Redesigning a nanobody against a Zn-ribbon-containing protein, swap by swap

The target is a Zn-ribbon-containing protein from Methanopyri, possibly one domain of it: MSLRCPRCGGPVRPSLDRLECEECEWSKELRSRPRKDTRLKWMKEYARRFLREEFDDCGVSEVIVRGPRGKGAGYLAATVYVDDHHKAIGKDGSRVKEVEEKLETLADELGVPPVRITVHPSSALGRR
The binder is a nanobody of 122 residues, the starting design: QVQLQESGGGLVQPGGSLRLSCSASGSISSIYAMGWYRQALGKQRELVANILDNGSTYYIDSVKGRFTISRDNAKNMVYLQMNSLKPEDTAVYFCNAHVFYDDDYGDYEFYWGQGTQVTVSS

Residues are numbered sequentially along each chain. These effects were read from structures predicted by computer and judged at the modelled interface, not measured in a laboratory.

The site combines the target's first nine residues, a strand around Trp26 and Lys28, the loop from Leu30 to Arg35, and a helix that includes Asp37, Thr38 and Lys41. It is rich in arginine and lysine, with Pro6 and Trp26 as less polar footholds. In the starting design, the binder's Tyr32 (CDR1) lay against target Pro6, Trp26 and Lys28, while Asn50 and Tyr58 (CDR2) and the framework residue Leu47 covered Pro6, Arg7 and Cys8. The long CDR3 did the rest: His98 and Phe110 sat on Arg4, Phe100 on Leu19 and Lys28, Tyr105 on Ser32, Tyr108 on Leu3, and Glu109 paired with Lys41. Each design below changed one or two binder residues in the best version so far, called the working design.

The first design carried one swap, leucine 52 to arginine. Leu52, in CDR2, made only slight contact with target Pro6 and Trp26. Introducing the arginine into the binder decreased its predicted affinity for the target, so the working design stayed as it was. The model could not place Arg52 reliably. A likely reason is that a positive charge is poorly suited to a site already crowded with them.

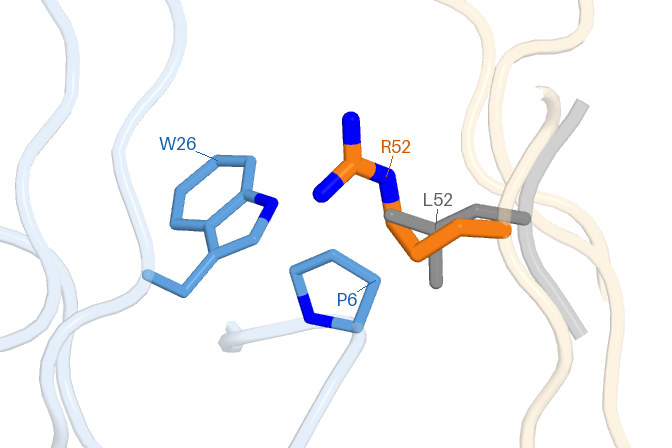
Leucine 52 to arginine near target Pro6 and Trp26, with the old side chain in gray, the new one in orange and the target's residues in blue. In every panel, a dashed line is a polar contact in that particular model; a bond that most other predictions lack is treated as absent in the text.

The next design paired tyrosine 32 to aspartate with tyrosine 105 to glutamine. Tyr32 touched Pro6, Trp26 and Lys28 and hydrogen-bonded to Trp26; Tyr105, in CDR3, rested on Ser32. The model suggested that the pair left affinity for the target lower than before, and neither swap was kept. Neither new side chain settled into a dependable position. Both swaps removed an aromatic ring, which may be the cost, though the pair cannot show which loss mattered.

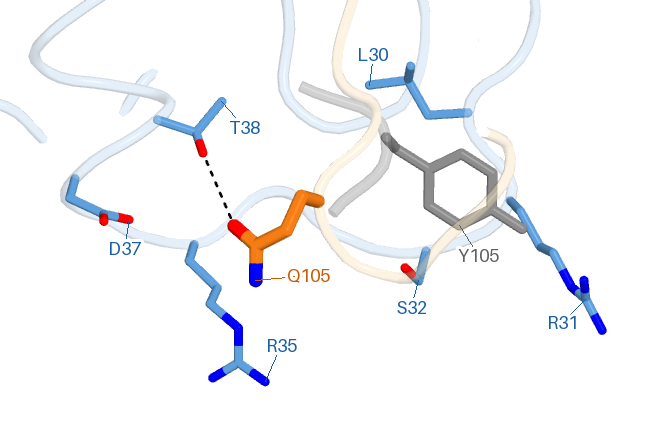
Tyrosine 105 to glutamine, with target Leu30, Arg31, Ser32, Arg35, Asp37 and Thr38.

Phenylalanine 100 to leucine came next, alone. Phe100, in CDR3, lay against Leu19 and Lys28 of the target. Placed in the working design, the leucine unfavorably shifted predicted binding, and phenylalanine stayed. No trustworthy position emerged for Leu100. Leucine is also greasy, so the missing piece is probably the flat aromatic ring, which can cover both a leucine and the long chain of a lysine.

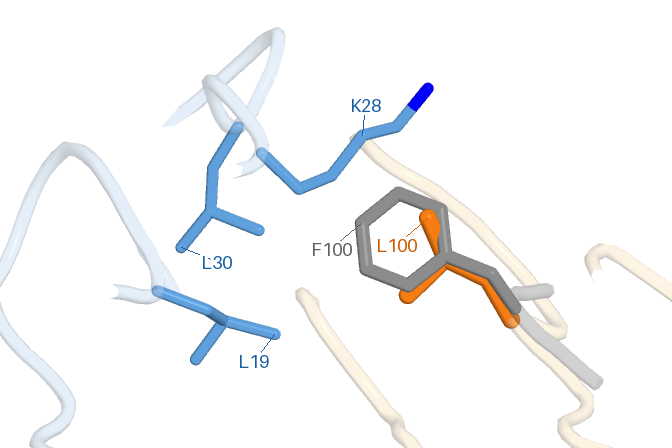
Phenylalanine 100 to leucine beside target Leu19, Lys28 and Leu30.

Another design joined tyrosine 32 to asparagine with aspartate 107 to asparagine. Tyr32 had the contacts described above, and Asp107, in CDR3, just reached Thr38. For this pair and predicted binding to the target, the direction was downward, and the working design was unchanged. Neither asparagine was placed with confidence. The pair gave up an aromatic ring and a negative charge facing a basic site, and either could have contributed.

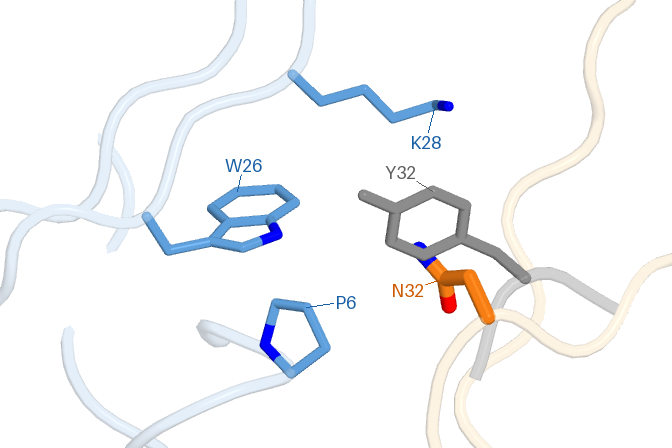
Tyrosine 32 to asparagine near target Pro6, Trp26 and Lys28.

The following design kept the charge at 107 but lengthened it, aspartate 107 to glutamate, and added phenylalanine 110 to tryptophan. Asp107 just reached Thr38, and Phe110 sat on Arg4. The pair left the binder's predicted hold on the target tighter than the working design's, and both swaps were carried forward. Glu107 now formed a salt bridge with Arg35, and Trp110 covered Met1 and Ser2. Asp103 also gained a salt bridge with Lys28, while Tyr108 lost its hydrogen bond to the backbone of Arg4. Longer acidic reach and a larger aromatic surface both fit the result, but their shares cannot be separated.

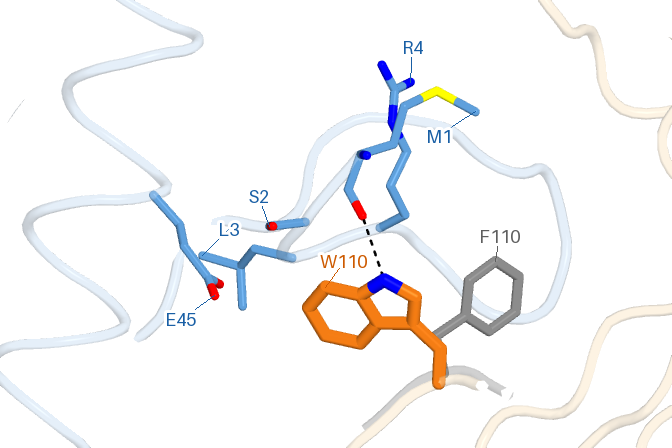
Phenylalanine 110 to tryptophan, with target Met1, Ser2, Leu3, Arg4 and Glu45.

Tyrosine 105 to threonine was then tried alone. In the new working design, Tyr105 lay along Ser32, Arg33, Pro34 and Arg35. Introducing threonine into the binder increased its predicted affinity for the target, and the swap was kept. Thr105 still touched Ser32, Arg33 and Pro34. The backbone of Asp103 gained a hydrogen bond to Lys28, although Phe100 let go of Leu19 and Glu107 came close to the like-charged Asp37. A small side chain may simply suit this loop better than a bulky ring.

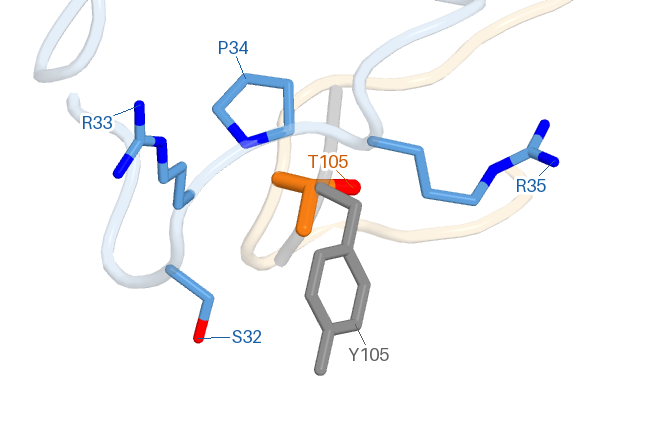
Tyrosine 105 to threonine along target Ser32, Arg33, Pro34 and Arg35.

The next design changed two CDR2 residues, asparagine 50 to aspartate and tyrosine 58 to arginine. Asn50 hydrogen-bonded to the backbone of Pro6 and Arg7, and Tyr58 covered Arg7 and Cys8. The model suggested that the pair left affinity for the target much lower than before, so both were dropped. Neither replacement could be positioned reliably. Losing the tyrosine ring over Arg7 and Cys8 is one plausible cause; the part played by Asp50 is unclear.

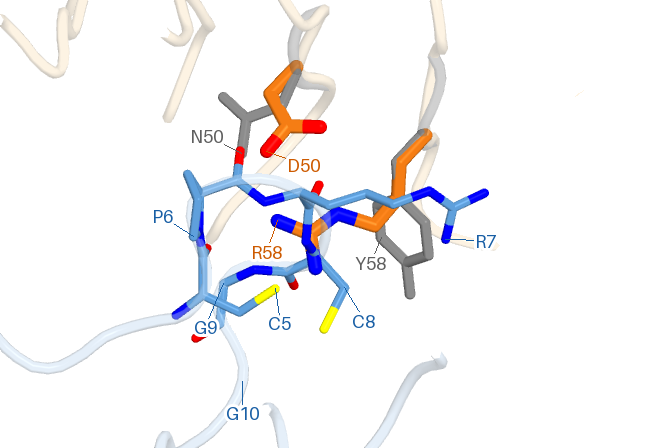
Tyrosine 58 to arginine and asparagine 50 to aspartate, laid onto the earlier design's pose, with target Cys5 to Gly10.

Histidine 98 to glutamate was paired with tyrosine 101 to leucine, both in CDR3. His98 rested on Pro6, while Tyr101 had no steady contact with the target. Placed in the working design, the two swaps shifted predicted binding strongly in the unfavorable direction, and neither was kept. Both new residues lacked a dependable position. A charged, non-aromatic side chain is a poor partner for a proline, which may explain part of the drop.

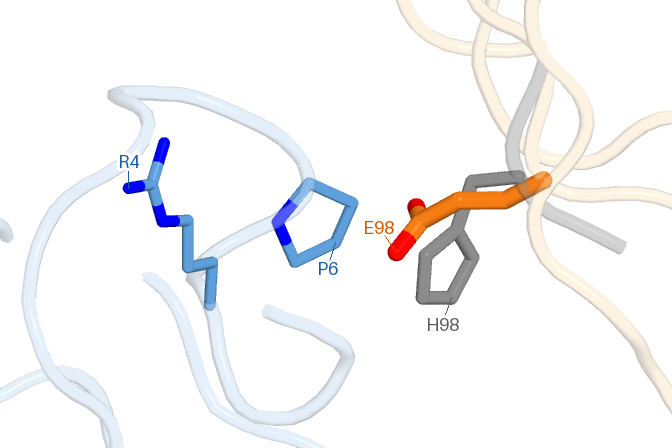
Histidine 98 to glutamate, laid onto the earlier design's pose, with target Arg4 and Pro6.

Next came aspartate 104 to isoleucine with tryptophan 110 to histidine. Asp104 formed a salt bridge with Arg31 and backbone hydrogen bonds with Arg31 and Ser32; Trp110 lay on Arg4 and Pro6 and hydrogen-bonded to the backbone of Ser2. For this pair and predicted binding, the direction was steeply downward, and the working design stood. Neither new side chain was placed with confidence. Isoleucine cannot form a salt bridge, and histidine offers less surface than tryptophan, so both may have hurt.

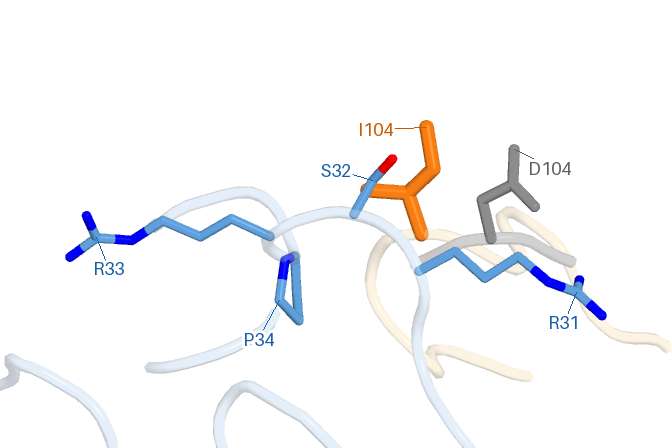
Aspartate 104 to isoleucine, laid onto the earlier design's pose, with target Arg31, Ser32, Arg33 and Pro34.

Leucine 52 to isoleucine was tried with glutamate 109 to arginine. Leu52 now touched Arg7, and Glu109, in CDR3, had no steady target contact. The pair left the predicted hold on the target much looser than the working design's, and it was not adopted. Neither residue found a reliable position. The contacts do not account for so large a fall, though arginine 109 did add positive charge against a basic site.

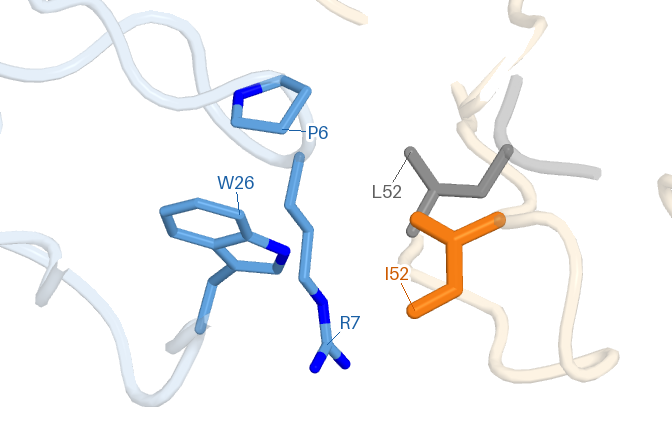
Leucine 52 to isoleucine near target Pro6, Arg7 and Trp26.

A further design restored threonine 105 to tyrosine and changed tryptophan 110 to tyrosine. Thr105 touched Ser32, Arg33 and Pro34; Trp110 covered Arg4 and Pro6 and bonded to the backbone of Ser2. Introducing both into the binder greatly decreased its predicted affinity for the target, and both were rejected. Tyr105 kept only Ser32, and Tyr110 touched Ser2 and Arg4 but not Pro6. Phe100 regained Leu19, yet the backbone bond from Asp103 to Lys28 was lost. Reduced contact at both positions fits the fall.

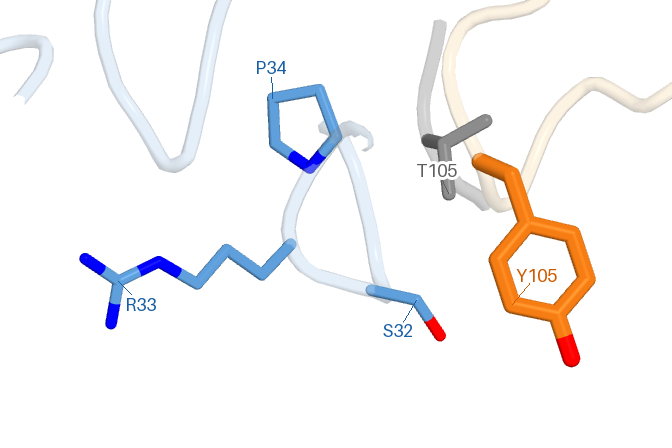
Threonine 105 to tyrosine beside target Ser32, Arg33 and Pro34.

Tyrosine 101 to glutamine was joined with aspartate 104 to leucine. Tyr101 had no steady contact, while Asp104 held Arg31 through its salt bridge and shared backbone hydrogen bonds with Arg31 and Ser32. The model suggested that the pair left affinity for the target much lower than before, and the working design remained. Gln101 also made no steady contact. Leu104 kept the backbone bonds and still touched Arg31, but the salt bridge was gone, a likely reason for at least part of the loss.

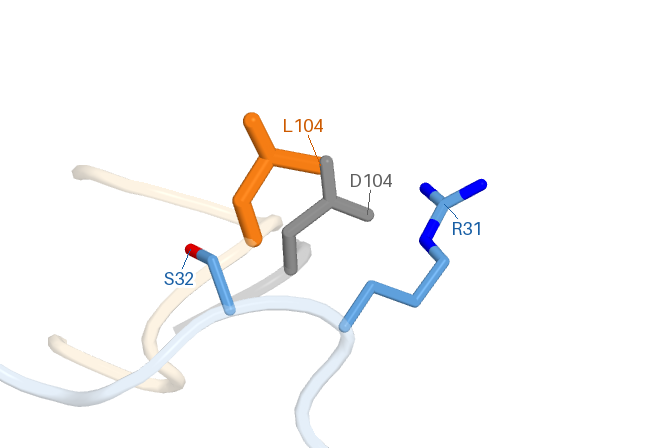
Aspartate 104 to leucine, with target Arg31 and Ser32.

The next pair was tyrosine 58 to glutamate and phenylalanine 100 to leucine. Tyr58 covered Arg7 and Cys8, and Phe100 lay on Trp26 and Lys28. Placed in the working design, they shifted predicted binding strongly in the unfavorable direction, and both were dropped. Neither was positioned reliably. Glutamate might have been expected to attract Arg7, so the loss of two aromatic rings seems the simpler explanation.

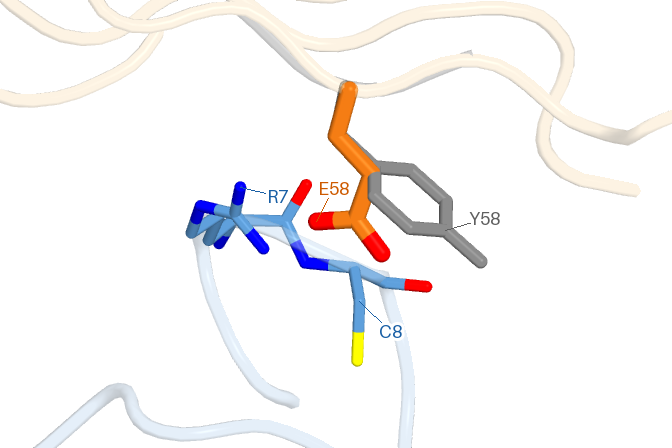
Tyrosine 58 to glutamate, laid onto the earlier design's pose, with target Arg7 and Cys8.

Two CDR3 swaps followed, histidine 98 to phenylalanine and tyrosine 108 to histidine. His98 rested on Pro6; Tyr108 touched Ser2 and Leu3 and hydrogen-bonded to their backbone. For this pair and predicted binding, the direction was steeply upward, and both swaps were carried forward. Phe98 stayed on Pro6, and His108 bonded to both the backbone and the side chain of Ser2. Trp110 gained a bond to the backbone of Met1, while Asp103 lost its backbone bond to Lys28. A less polar ring on proline and a polar ring on serine are both sensible matches, but the pair does not reveal which counted more.

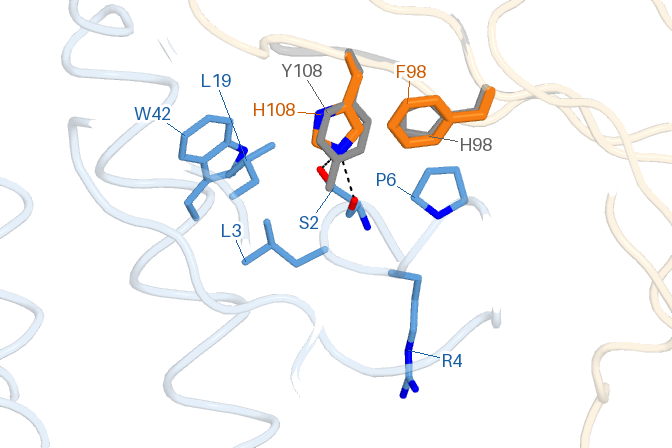
Tyrosine 108 to histidine and histidine 98 to phenylalanine, with target Ser2, Leu3, Arg4, Pro6, Leu19 and Trp42.

The next design returned histidine 108 to tyrosine and tryptophan 110 to phenylalanine. His108 held Ser2, and Trp110 spread over Ser2, Arg4, Cys5 and Pro6 while bonding to the backbone of Met1. The pair left the predicted hold on the target looser than the working design's, so neither was kept. Tyr108 touched Met1 and Leu3 and bonded to the backbone of Ser2 and Arg4, but Phe110 reached only Arg4. The smaller ring's lost coverage is a probable contributor.

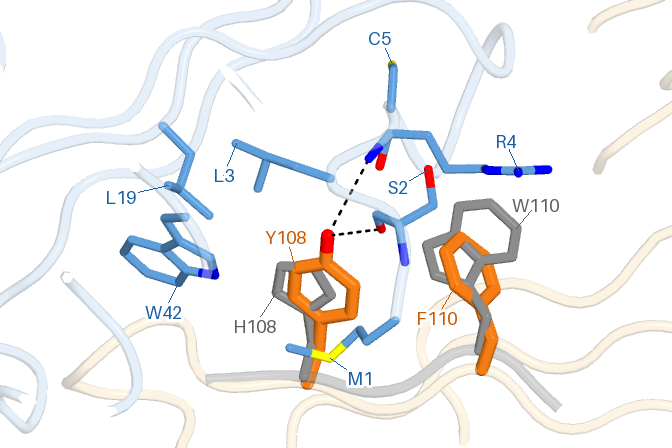
Histidine 108 to tyrosine and tryptophan 110 to phenylalanine, with target Met1 to Cys5, Leu19 and Trp42.

Last came tyrosine 32 to threonine, alone. Tyr32 touched Pro6 and Trp26 and hydrogen-bonded to Trp26. Introducing threonine into the binder left its predicted affinity for the target about unchanged, and tyrosine was retained. Thr32 made no steady contact, and Trp110 lost its bond to Met1, while Tyr37 of the binder gained contact with Arg4. The contacts at 32 therefore seem to add little to the prediction.

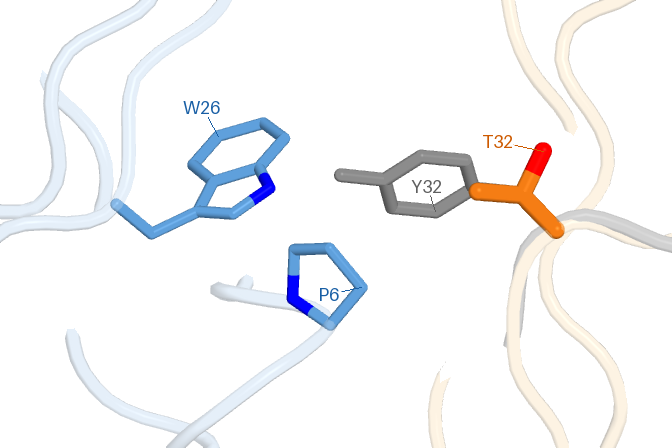
Tyrosine 32 to threonine beside target Pro6 and Trp26.

The working design at this point was the best overall, predicted to bind far better than the start. It carries phenylalanine 98, threonine 105, glutamate 107, histidine 108 and tryptophan 110: QVQLQESGGGLVQPGGSLRLSCSASGSISSIYAMGWYRQALGKQRELVANILDNGSTYYIDSVKGRFTISRDNAKNMVYLQMNSLKPEDTAVYFCNAFVFYDDDTGEHEWYWGQGTQVTVSS

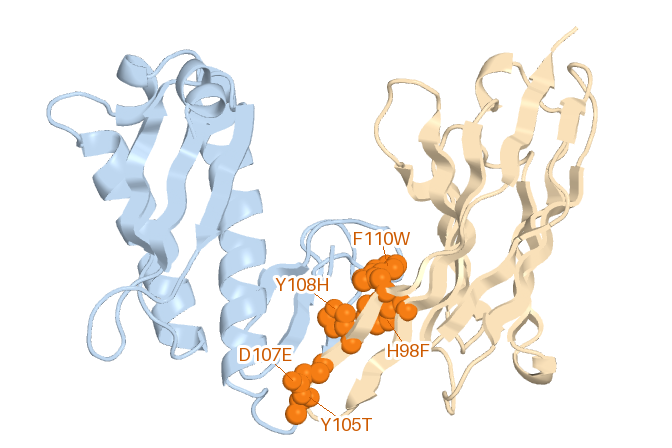
The whole final complex, with the target in pale blue, the binder in pale orange and the side chains that differ from the start as orange spheres.

What, then, does this target want from a binder? The predictions favor a CDR3 that carries most of the interface. At 110 they favor a broad tryptophan over the target's first six residues; phenylalanine, tyrosine and histidine there all came out behind, though always alongside another swap. Position 100 favors phenylalanine against Trp26 and Lys28, since leucine fell short even alone. Aromatic residues also look right at 98, on Pro6, and at 58, on Arg7 and Cys8, where neither arginine nor glutamate served in its pair.

Acidic side chains suit the basic patches: Asp103 near Lys28 and Arg31, Asp104 on Arg31, and Glu107 on Arg35. Greasy replacements at 104 accompanied large predicted losses. Small threonine is favored at 105, and histidine at 108 appears to suit Ser2, with less certainty because it was never tested alone. Asn50 is best left in place, on the evidence of one paired swap. Position 32 looks more forgiving, since threonine did about as well as tyrosine, although aspartate and asparagine appeared only in losing pairs. The main things to avoid are added positive charge, as with arginine at 52, and trading away the aromatic rings at 58, 98, 100 and 110.